A nanobody that binds a small, largely helical protein has to solve two chemical problems at once. It must cover nonpolar surface with side chains of matching shape, and it must offer new partners to the charged groups and backbone atoms that it takes away from water. The target here, a DnaJ domain-containing protein from an unclassified Sphingobium, poses both problems with its mixture of aromatic, aliphatic and charged residues.

Target sequence, possibly one domain of the protein: MIKWRNLDDPYSDRLASVRAQTPHDILGVPADCTKTQARRAYLALVKTYHPDHADPFMAAYNQEMLKLVNQAYAHVSKQAV

Starting nanobody: EVQLVESGGGLVQAGGSLRLSCAASGRTSSIEYMGWFRQAPGKERTFVARISWSDGSTYYADSVKGRFTISRDNAKNTVYLQMNSLKPEDTAIYYCAALVSISPFFIRLYWGQGTQVTVSS

Here is the predicted structure of the unmutated complex.
């Protein structure tokens, strides 16, 4: 399988950078967001990574990003009012 | 949004050369990499070469090393593929690709329409 390869591969490094972010930062919401704000941000990200056909060369990246977005939403929605 | 337009494909004799061009337009300031892929008849699309937009570093598939050279013209937002010592197995549709940052955490891959390269023996 041929990928975008090199030492500064933004595919691999970008996933590592995202995993290091807080759940609120991944969703792009403030720490004191409401459940409505969290849900709205979540749905926008899901649209970005779900309804668009996954490019075969981006499929693994998009799948991993959706997992991180889902995990972040689960965390943030438990804390929000 | 980024649009990519390839040109320079055609029919060439084995041992010959071609130069492909790909012009990027739209939100080109967020391009991180540009590159070339190819798809031979009945085969899946495969990587050929890419160039980093920030520092100009290059990377090549083993099958083209020493024969193909990727380069860029930053002022024109254009990437080139100089293809030398062409072989019949280089026959394919060549696609330009751009890996673009759409936010601090999110990237997207854009494709051109493809340009046919046919190498006759």
């Amino acid at each position: 399988m041929i990928k975008w390869r090199n030492l500064d591969d933004p595919y691999s490094d970008r996933l590592a950078s995202v995993r290091a972010q807080t759940p609120h930062d991944i969703l792009g919401v403030p720490a004191d967001c409401t459940k409505t704000q969290a849900r709205r941000a979540y749905l926008a990200l899901v649209k970005t990574y779900h309804p668009d056909h996954a490019d075969p060369f981006m499929a693994a990246y998009n799948q991993e990003m959706l997992k991180l977005v889902n995990q972040a939403y689960a965390h943030v929605s438990k804390q929000a009012v | 949004e980024v649009q990519l337009v390839e040109s320079g494909g055609g029919l060439v004799q084995a041992g010959g050369s071609l130069r492909l061009s790909c012009a990027a337009s739209g939100r080109t300031s967020s391009i991180e990499y540009m590159g070339w892929f190819r798809q031979a008849p009945g085969k899946e699309r495969t990587f050929v070469a890419r160039i980093s937009w920030s520092d100009g570093s290059t990377y090549y598939a083993d099958s083209v090393k020493g024969r193909f050279t990727i380069s860029r013209d930053n002022a024109k937002n254009t990437v080139y593929l100089q293809m030398n010592s062409l072989k019949p197995e280089d026959t394919a549709i060549y696609y330009c690709a751009a890996l673009v940052s759409i936010s601090p955490f999110f990237i997207r891959l854009y494709w051109g329409q493809g340009t046919q390269v046919t190498v006759s023996s």

All structures and binding outcomes below are computational estimates, and none has been measured. Residues are numbered sequentially along each chain, without an antibody numbering scheme. Each round mutates the working design, the best nanobody so far, and is compared with it. The first working design is the starting nanobody, which has no reliably modelled position on the target.

## Round 1: M34V and F106L

M34V in CDR1 and F106L in CDR3 together leave predicted binding about the same. Both reduce the size of a hydrophobic side chain, but neither version docks convincingly, so no contacts can be compared. The mutations are set aside.

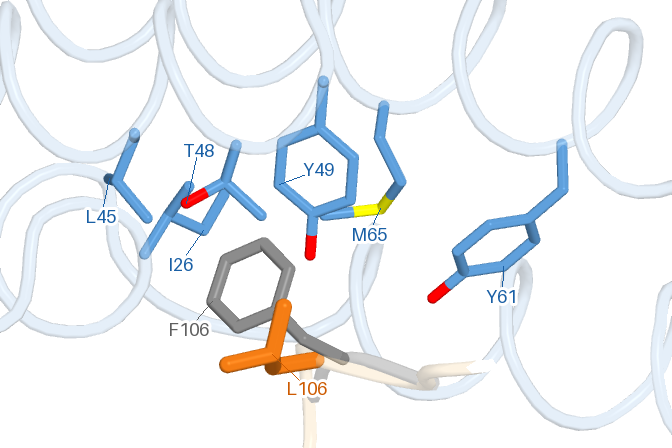
F106L near target I26, L45, Y49 and M65, with the old side chain in gray, the new one in orange and target residues in blue. Dashes in these pictures mark polar contacts in a single prediction; the text goes by what most predictions agree on, which may be fewer bonds.

## Round 2: G35N and S101R

The calculation is essentially indifferent to G35N in CDR1 combined with S101R in CDR3. The added amide and positive charge could form polar interactions, yet the nanobody's placement remains uncertain, and neither is kept.

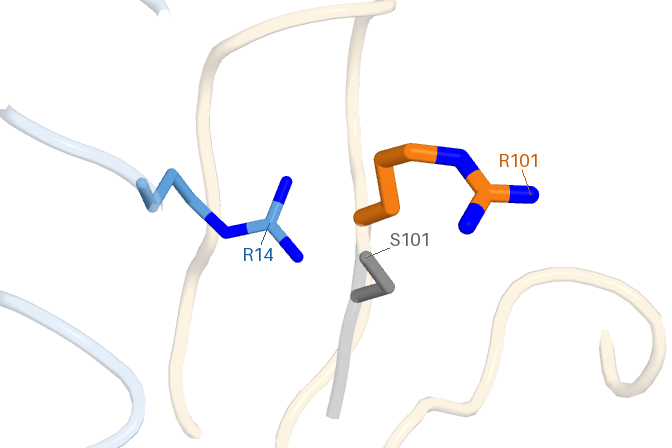
S101R near target R14.

## Round 3: E32D, Y33D and I107S

Combining E32D and Y33D in CDR1 with I107S in CDR3 is predicted to impair binding. Losing an aromatic ring and a branched hydrocarbon leaves less nonpolar surface to bury, although there are no dependable contacts to support that explanation. The set is discarded.

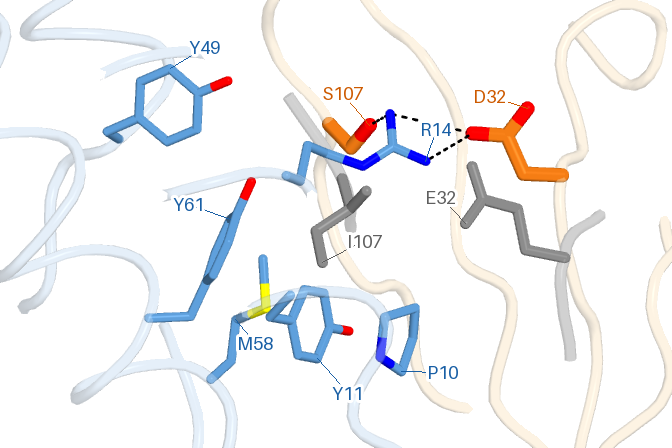
I107S and E32D with target Y11, R14, Y49 and Y61.

## Round 4: Y33F, F106V and L109F

Y33F in CDR1, with F106V and L109F in CDR3, is disfavored by the calculation. These mutations reshape side chains without adding polarity. With docking still unresolved, the decline has no structural explanation, and the starting nanobody stays.

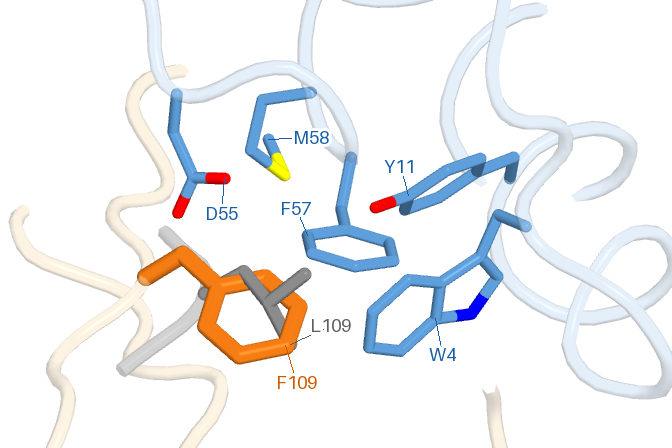
L109F with target W4, F57 and M58.

## Round 5: M34I, F106L and I107L

M34I in CDR1, joined by F106L and I107L in CDR3, makes little difference to predicted binding. Exchanging one hydrophobic residue for another again yields no trustworthy complex, and nothing is carried forward.

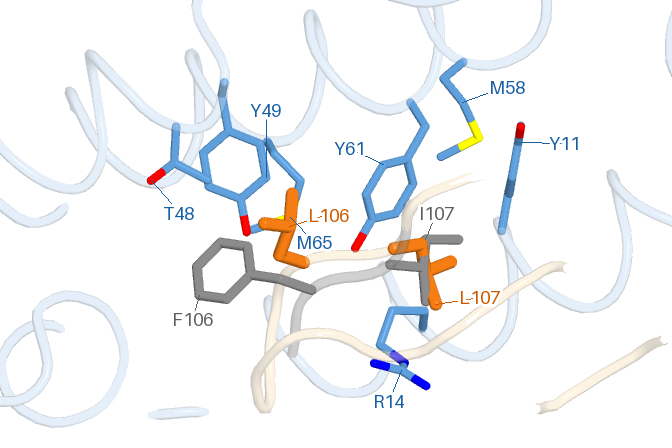
I107L and F106L with target Y11, Y49, Y61 and M65.

## Round 6: D55L and S103A

With D55L in CDR2 and S103A in CDR3, predicted binding is roughly unchanged. The nanobody gives up a carboxylate and a hydroxyl, but neither nonpolar replacement touches the target consistently. Both are dropped.

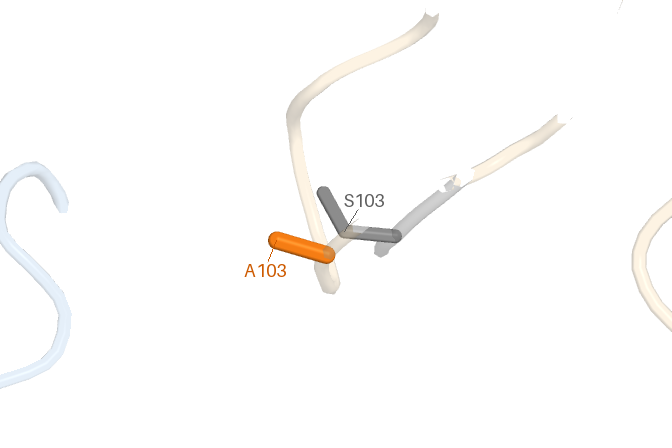
S103A, with no target residue close enough to be drawn.

## Round 7: G35M and R50F

G35M in CDR1 and R50F in CDR2 are neither favored nor disfavored as a pair. They add hydrophobic bulk and remove a positive charge without settling the nanobody on the target, so the working design is unchanged.

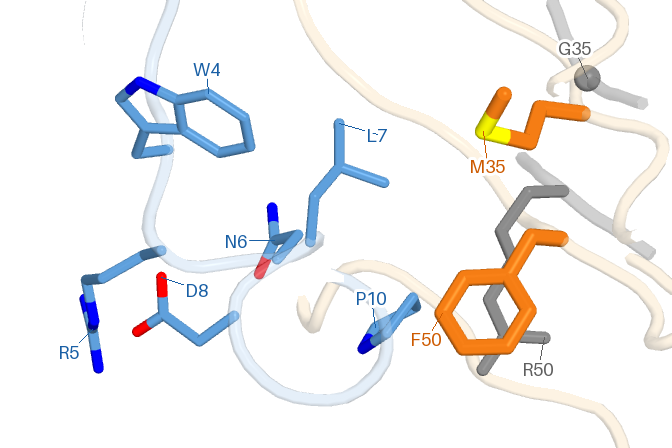
R50F and G35M with target W4, R5, N6 and L7.

## Round 8: Y33F and S103R

Y33F in CDR1 together with S103R in CDR3 is predicted to improve binding greatly. A defined complex now appears, in which the binder's F33 packs against target W4 and its R103 donates a hydrogen bond to the backbone of target I26.

Phenylalanine offers the tryptophan a wholly nonpolar ring, while arginine can reach a backbone carbonyl that serine may be too short to find. Y33F also occurred in round 4 without benefit, which hints at a role for the arginine, but the accompanying mutations differ. The double mutant becomes the working design.

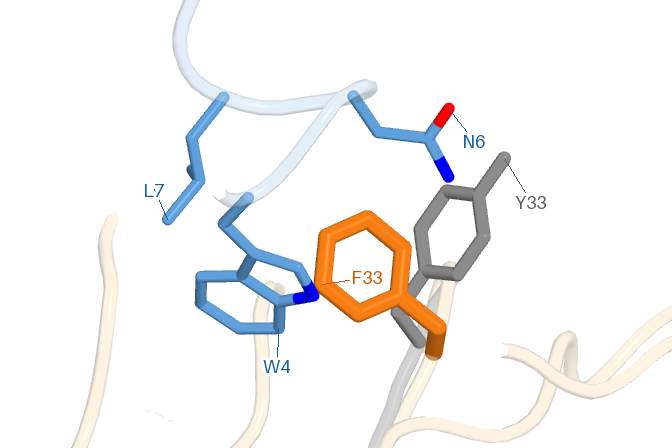
Y33F with target W4, N6 and L7, the old binder being laid onto the new pose.

## Round 9: R103S, F106L and I107L

The CDR3 mutations R103S, F106L and I107L are strongly disfavored. The defined complex disappears, even though the binder retains F33.

In the working design, besides the hydrogen bond from R103, F106 lies against target V18, I26, L45 and M65, a nonpolar patch well suited to a phenyl ring. The binder's I107 packs against target Y11, R14, M58 and Y61, and its backbone hydrogen-bonds to target Y49 and Y61. Disturbing all three positions plausibly unseats the loop, and the mutations are not kept.

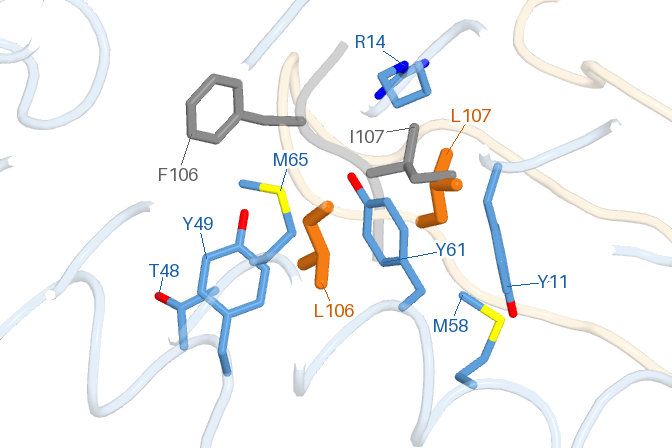
I107L and F106L with target Y11, R14, Y49 and Y61.

## Round 10: F33V, R50P and Y59G

F33V in CDR1, with R50P and Y59G in CDR2, is favored by the calculation. The binder's V33 still packs against target W4, so that contact does not require a ring. P50 covers target I2, K3 and W4, where arginine met only W4. G59 gives up the tyrosine's packing against target R5 and only grazes target M1 and I2.

Smaller side chains may let the target's N-terminal segment lie closer, and losing an arginine may ease repulsion from its basic residues. All three mutations are carried forward.

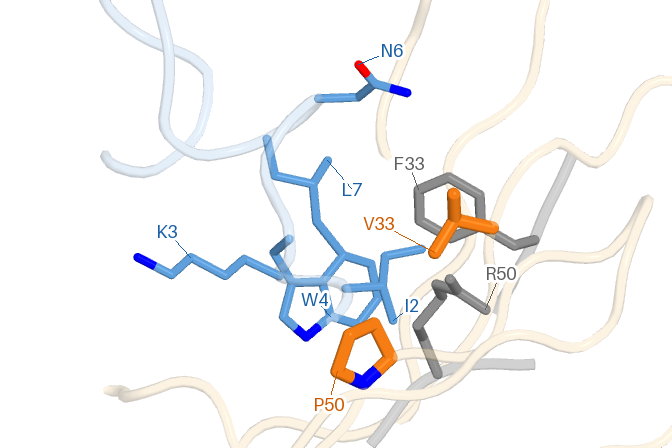
R50P and F33V with target I2, K3 and W4.

## Round 11: G59F and R103Q

The pairing of G59F in CDR2 with R103Q in CDR3 is predicted to impair binding severely. F59 restores packing against target R5, but Q103 loses the hydrogen bond to the target's I26 backbone and merely brushes target L45. The nanobody shifts: its P50 leaves target I2, and its F105 moves from target R14 and S17 to V18 and Q21.

The shorter, neutral glutamine may fail to anchor CDR3, though the new ring could also drive the movement. Neither mutation is retained.

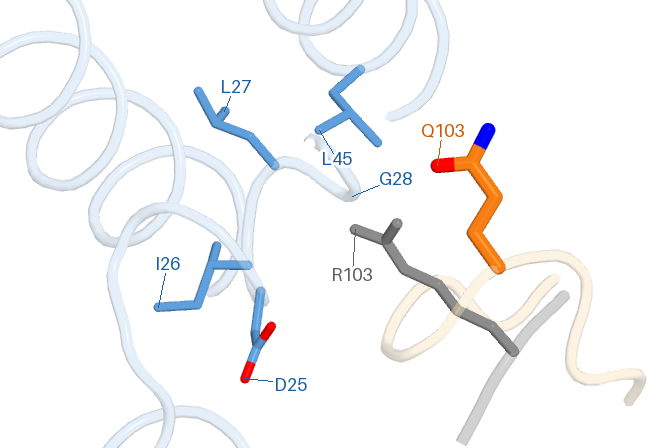
R103Q with target D25, I26 and L45.

## Round 12: G59D and R108K

G59D in CDR2 and R108K in CDR3 are together predicted to improve binding. Where glycine scarcely reached the target, D59 forms a salt bridge with target R5. That arginine also gains a salt bridge to the binder's D62 and a hydrogen bond to the backbone of its Y60, both in the framework. K108 preserves the old packing against target T48 and adds a hydrogen bond to its backbone.

Each mutation supplies a complementary polar partner, so either or both could account for the gain. Both enter the working design.

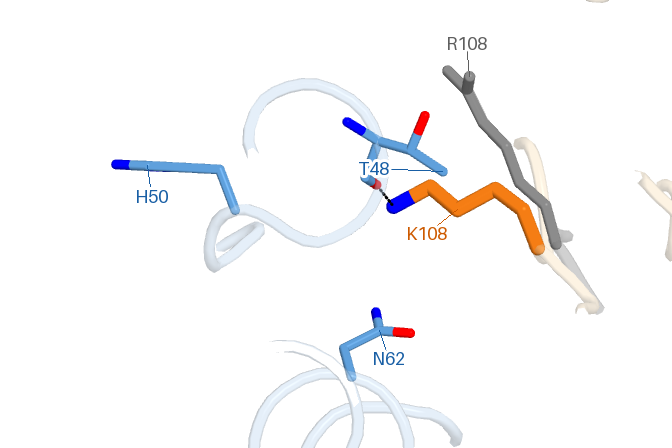
R108K with target T48, H50 and N62.

## Round 13: V33F, R103K and F106L

The calculation strongly disfavors V33F in CDR1 combined with R103K and F106L in CDR3. The working design's R103 hydrogen-bonds to the backbones of target D25 and I26, whereas K103 only skims target R14. L106 leaves the phenylalanine's nonpolar patch for target T48 and Y49. F33 adds target I2 to its W4 contact, but the binder's P50 and S52 lose I2, and its Y60 loses the bond to target R5.

Positive charge alone thus seems insufficient at position 103, where arginine's reach and multiple donors may matter. The set is dropped.

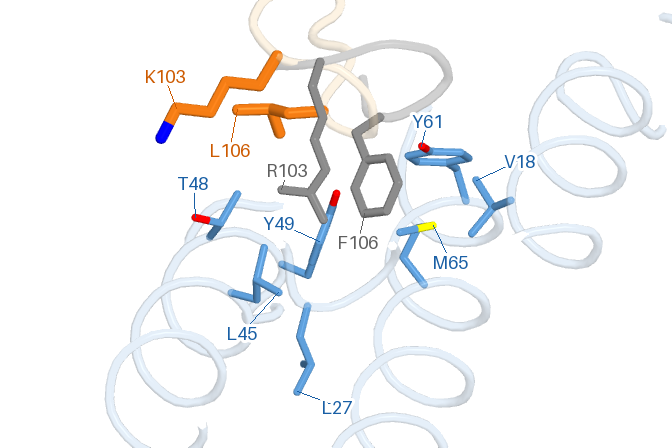
F106L and R103K with target V18, L45, T48 and Y49.

## Round 14: M34I, P50I and L109F

A large loss in predicted binding follows M34I in CDR1, P50I in CDR2 and L109F in CDR3. Position 34 loses only a marginal contact with target W4. I50 keeps W4 but loses target I2, as does the binder's S52. F109 retains target W4 and M58 but loses F57, which leucine also touched.

The bulkier residues at 50 and 109 touch fewer partners, suggesting a poorer fit around the tryptophan. The working design stands.

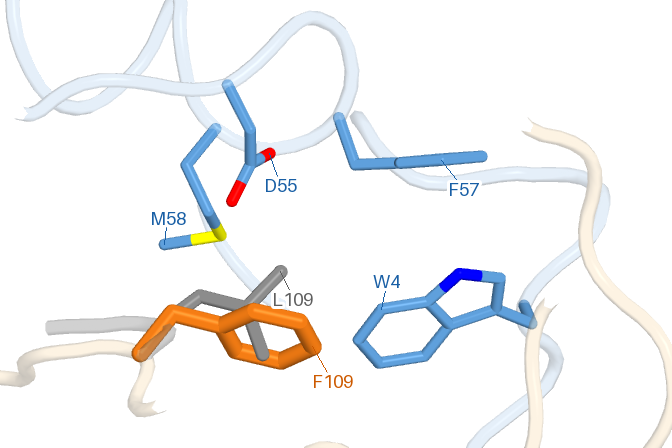
L109F with target W4, F57 and M58.

## Round 15: E32W and P50L

E32W in CDR1 with P50L in CDR2 is predicted to impair binding markedly. W32 packs against target P10 and R14 at the cost of the glutamate's salt bridge to R14. L50, like isoleucine before it, holds target W4 but not I2. The binder's S52 also loses I2, and its F47 and Y60 lose their contacts with target R5.

A lost charge pair and a loosened N-terminal segment could both contribute, and neither mutation is kept.

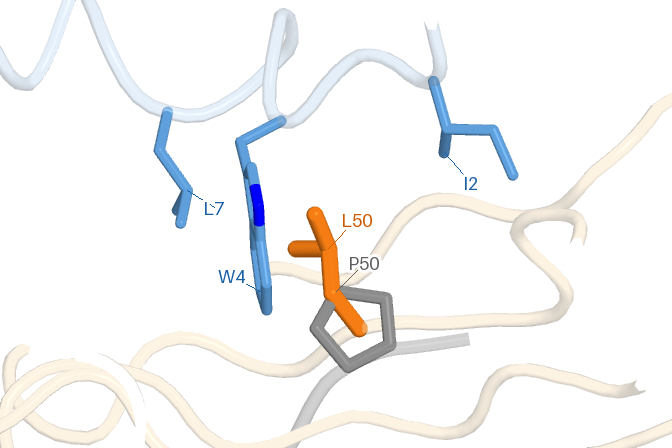
P50L with target I2, W4 and L7.

## Round 16: F106V, I107V and K108R

Within CDR3, F106V, I107V and K108R are heavily disfavored. V106 touches target Y49 and M65 but no longer V18, I26 or L45. V107 keeps both backbone hydrogen bonds, yet of the isoleucine's packing partners only target Y61 remains. R108 still rests on target T48 without bonding to its backbone.

The valines appear too small to fill the space, even with the backbone at 107 still held. These mutations are discarded.

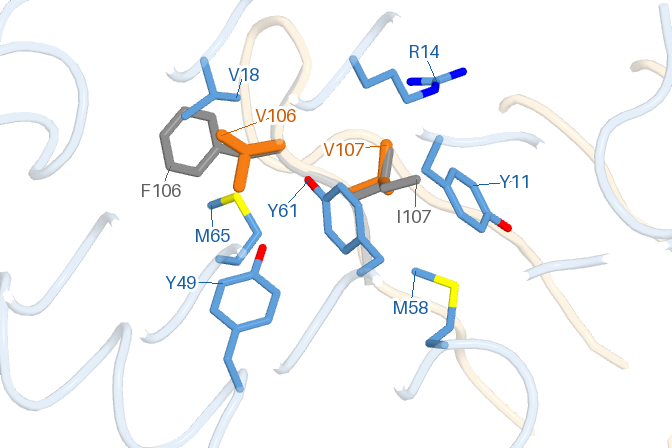
I107V and F106V with target Y11, V18, Y49, Y61 and M65.

## Round 17: I107L and K108Y

Introducing I107L and K108Y into CDR3 is predicted to impair binding sharply. L107 retains most of the isoleucine's packing but loses target M58 and the backbone hydrogen bond to target Y49. Y108 packs against target T48 without the lysine's hydrogen bond.

Since leucine and isoleucine are the same size, branching may matter at 107, although the change at 108 confounds the comparison. The working design is retained.

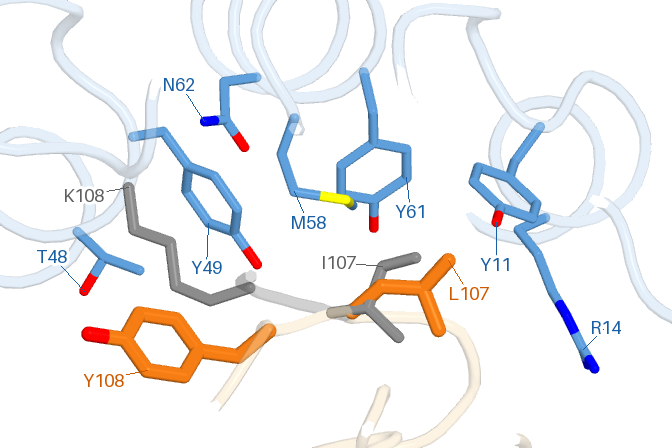
I107L and K108Y with target Y49, T48, M58 and Y61.

## Round 18: V33I and L99M

V33I in CDR1 with L99M in CDR3 is disfavored by the calculation. I33 packs against target W4 as valine does, and M99 adds target M58 to the leucine's contact with Y11, while the binder's S52 loses target I2. This modest exchange does not clearly explain the decline, and neither mutation is adopted.

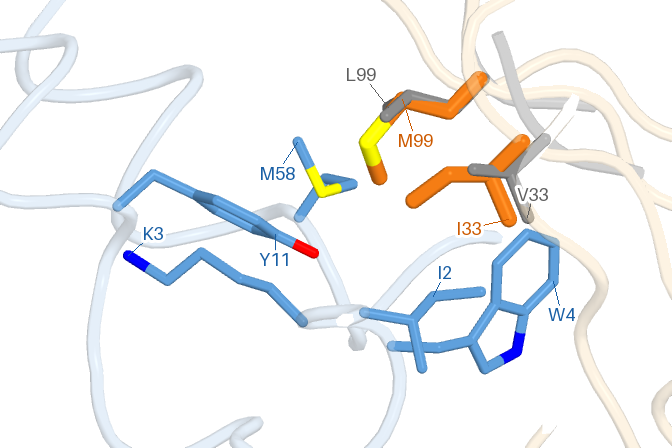
L99M and V33I with target I2, W4, Y11 and M58.

## The resulting design

The best design overall is that of round 12, which differs from the start by Y33V, R50P, Y59D, S103R and R108K. It has a confidently modelled interface and is predicted to bind far better than the starting nanobody.

Final nanobody: EVQLVESGGGLVQAGGSLRLSCAASGRTSSIEVMGWFRQAPGKERTFVAPISWSDGSTDYADSVKGRFTISRDNAKNTVYLQMNSLKPEDTAIYYCAALVSIRPFFIKLYWGQGTQVTVSS

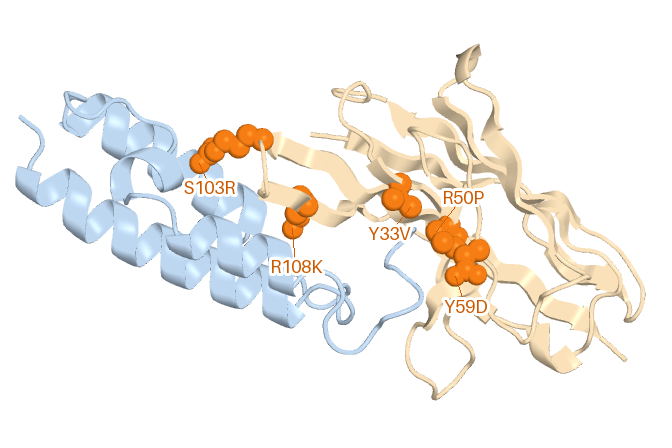
The whole final complex, with the target pale blue, the binder pale orange and side chains that differ from the start as orange spheres.

## What the target asks of a binder

The predictions favor a CDR3 that combines closely fitted hydrophobic residues with hydrogen bonds to the target's backbone. On the binder, that means phenylalanine at 106 for target V18, I26, L45 and M65, isoleucine at 107 for target Y11, R14, M58 and Y61, and leucine at 109 for target W4, F57 and M58. Arginine at 103 bonds to the backbone of target D25 and I26, and lysine at 108 to that of target T48.

Around target W4, the calculations prefer compact side chains, valine at binder position 33 and proline at 50, with the latter also reaching target I2. They favor acidic partners for the target's arginines: the binder's E32 for R14, and its D59 and D62 for R5.

Because mutations always came in groups, each individual preference is an inference. With that limit, the predictions argue against shrinking or reshaping binder residues 106 and 107, enlarging 50 or 109, removing the charge at 32, and assuming that lysine and arginine are interchangeable at 103 or 108.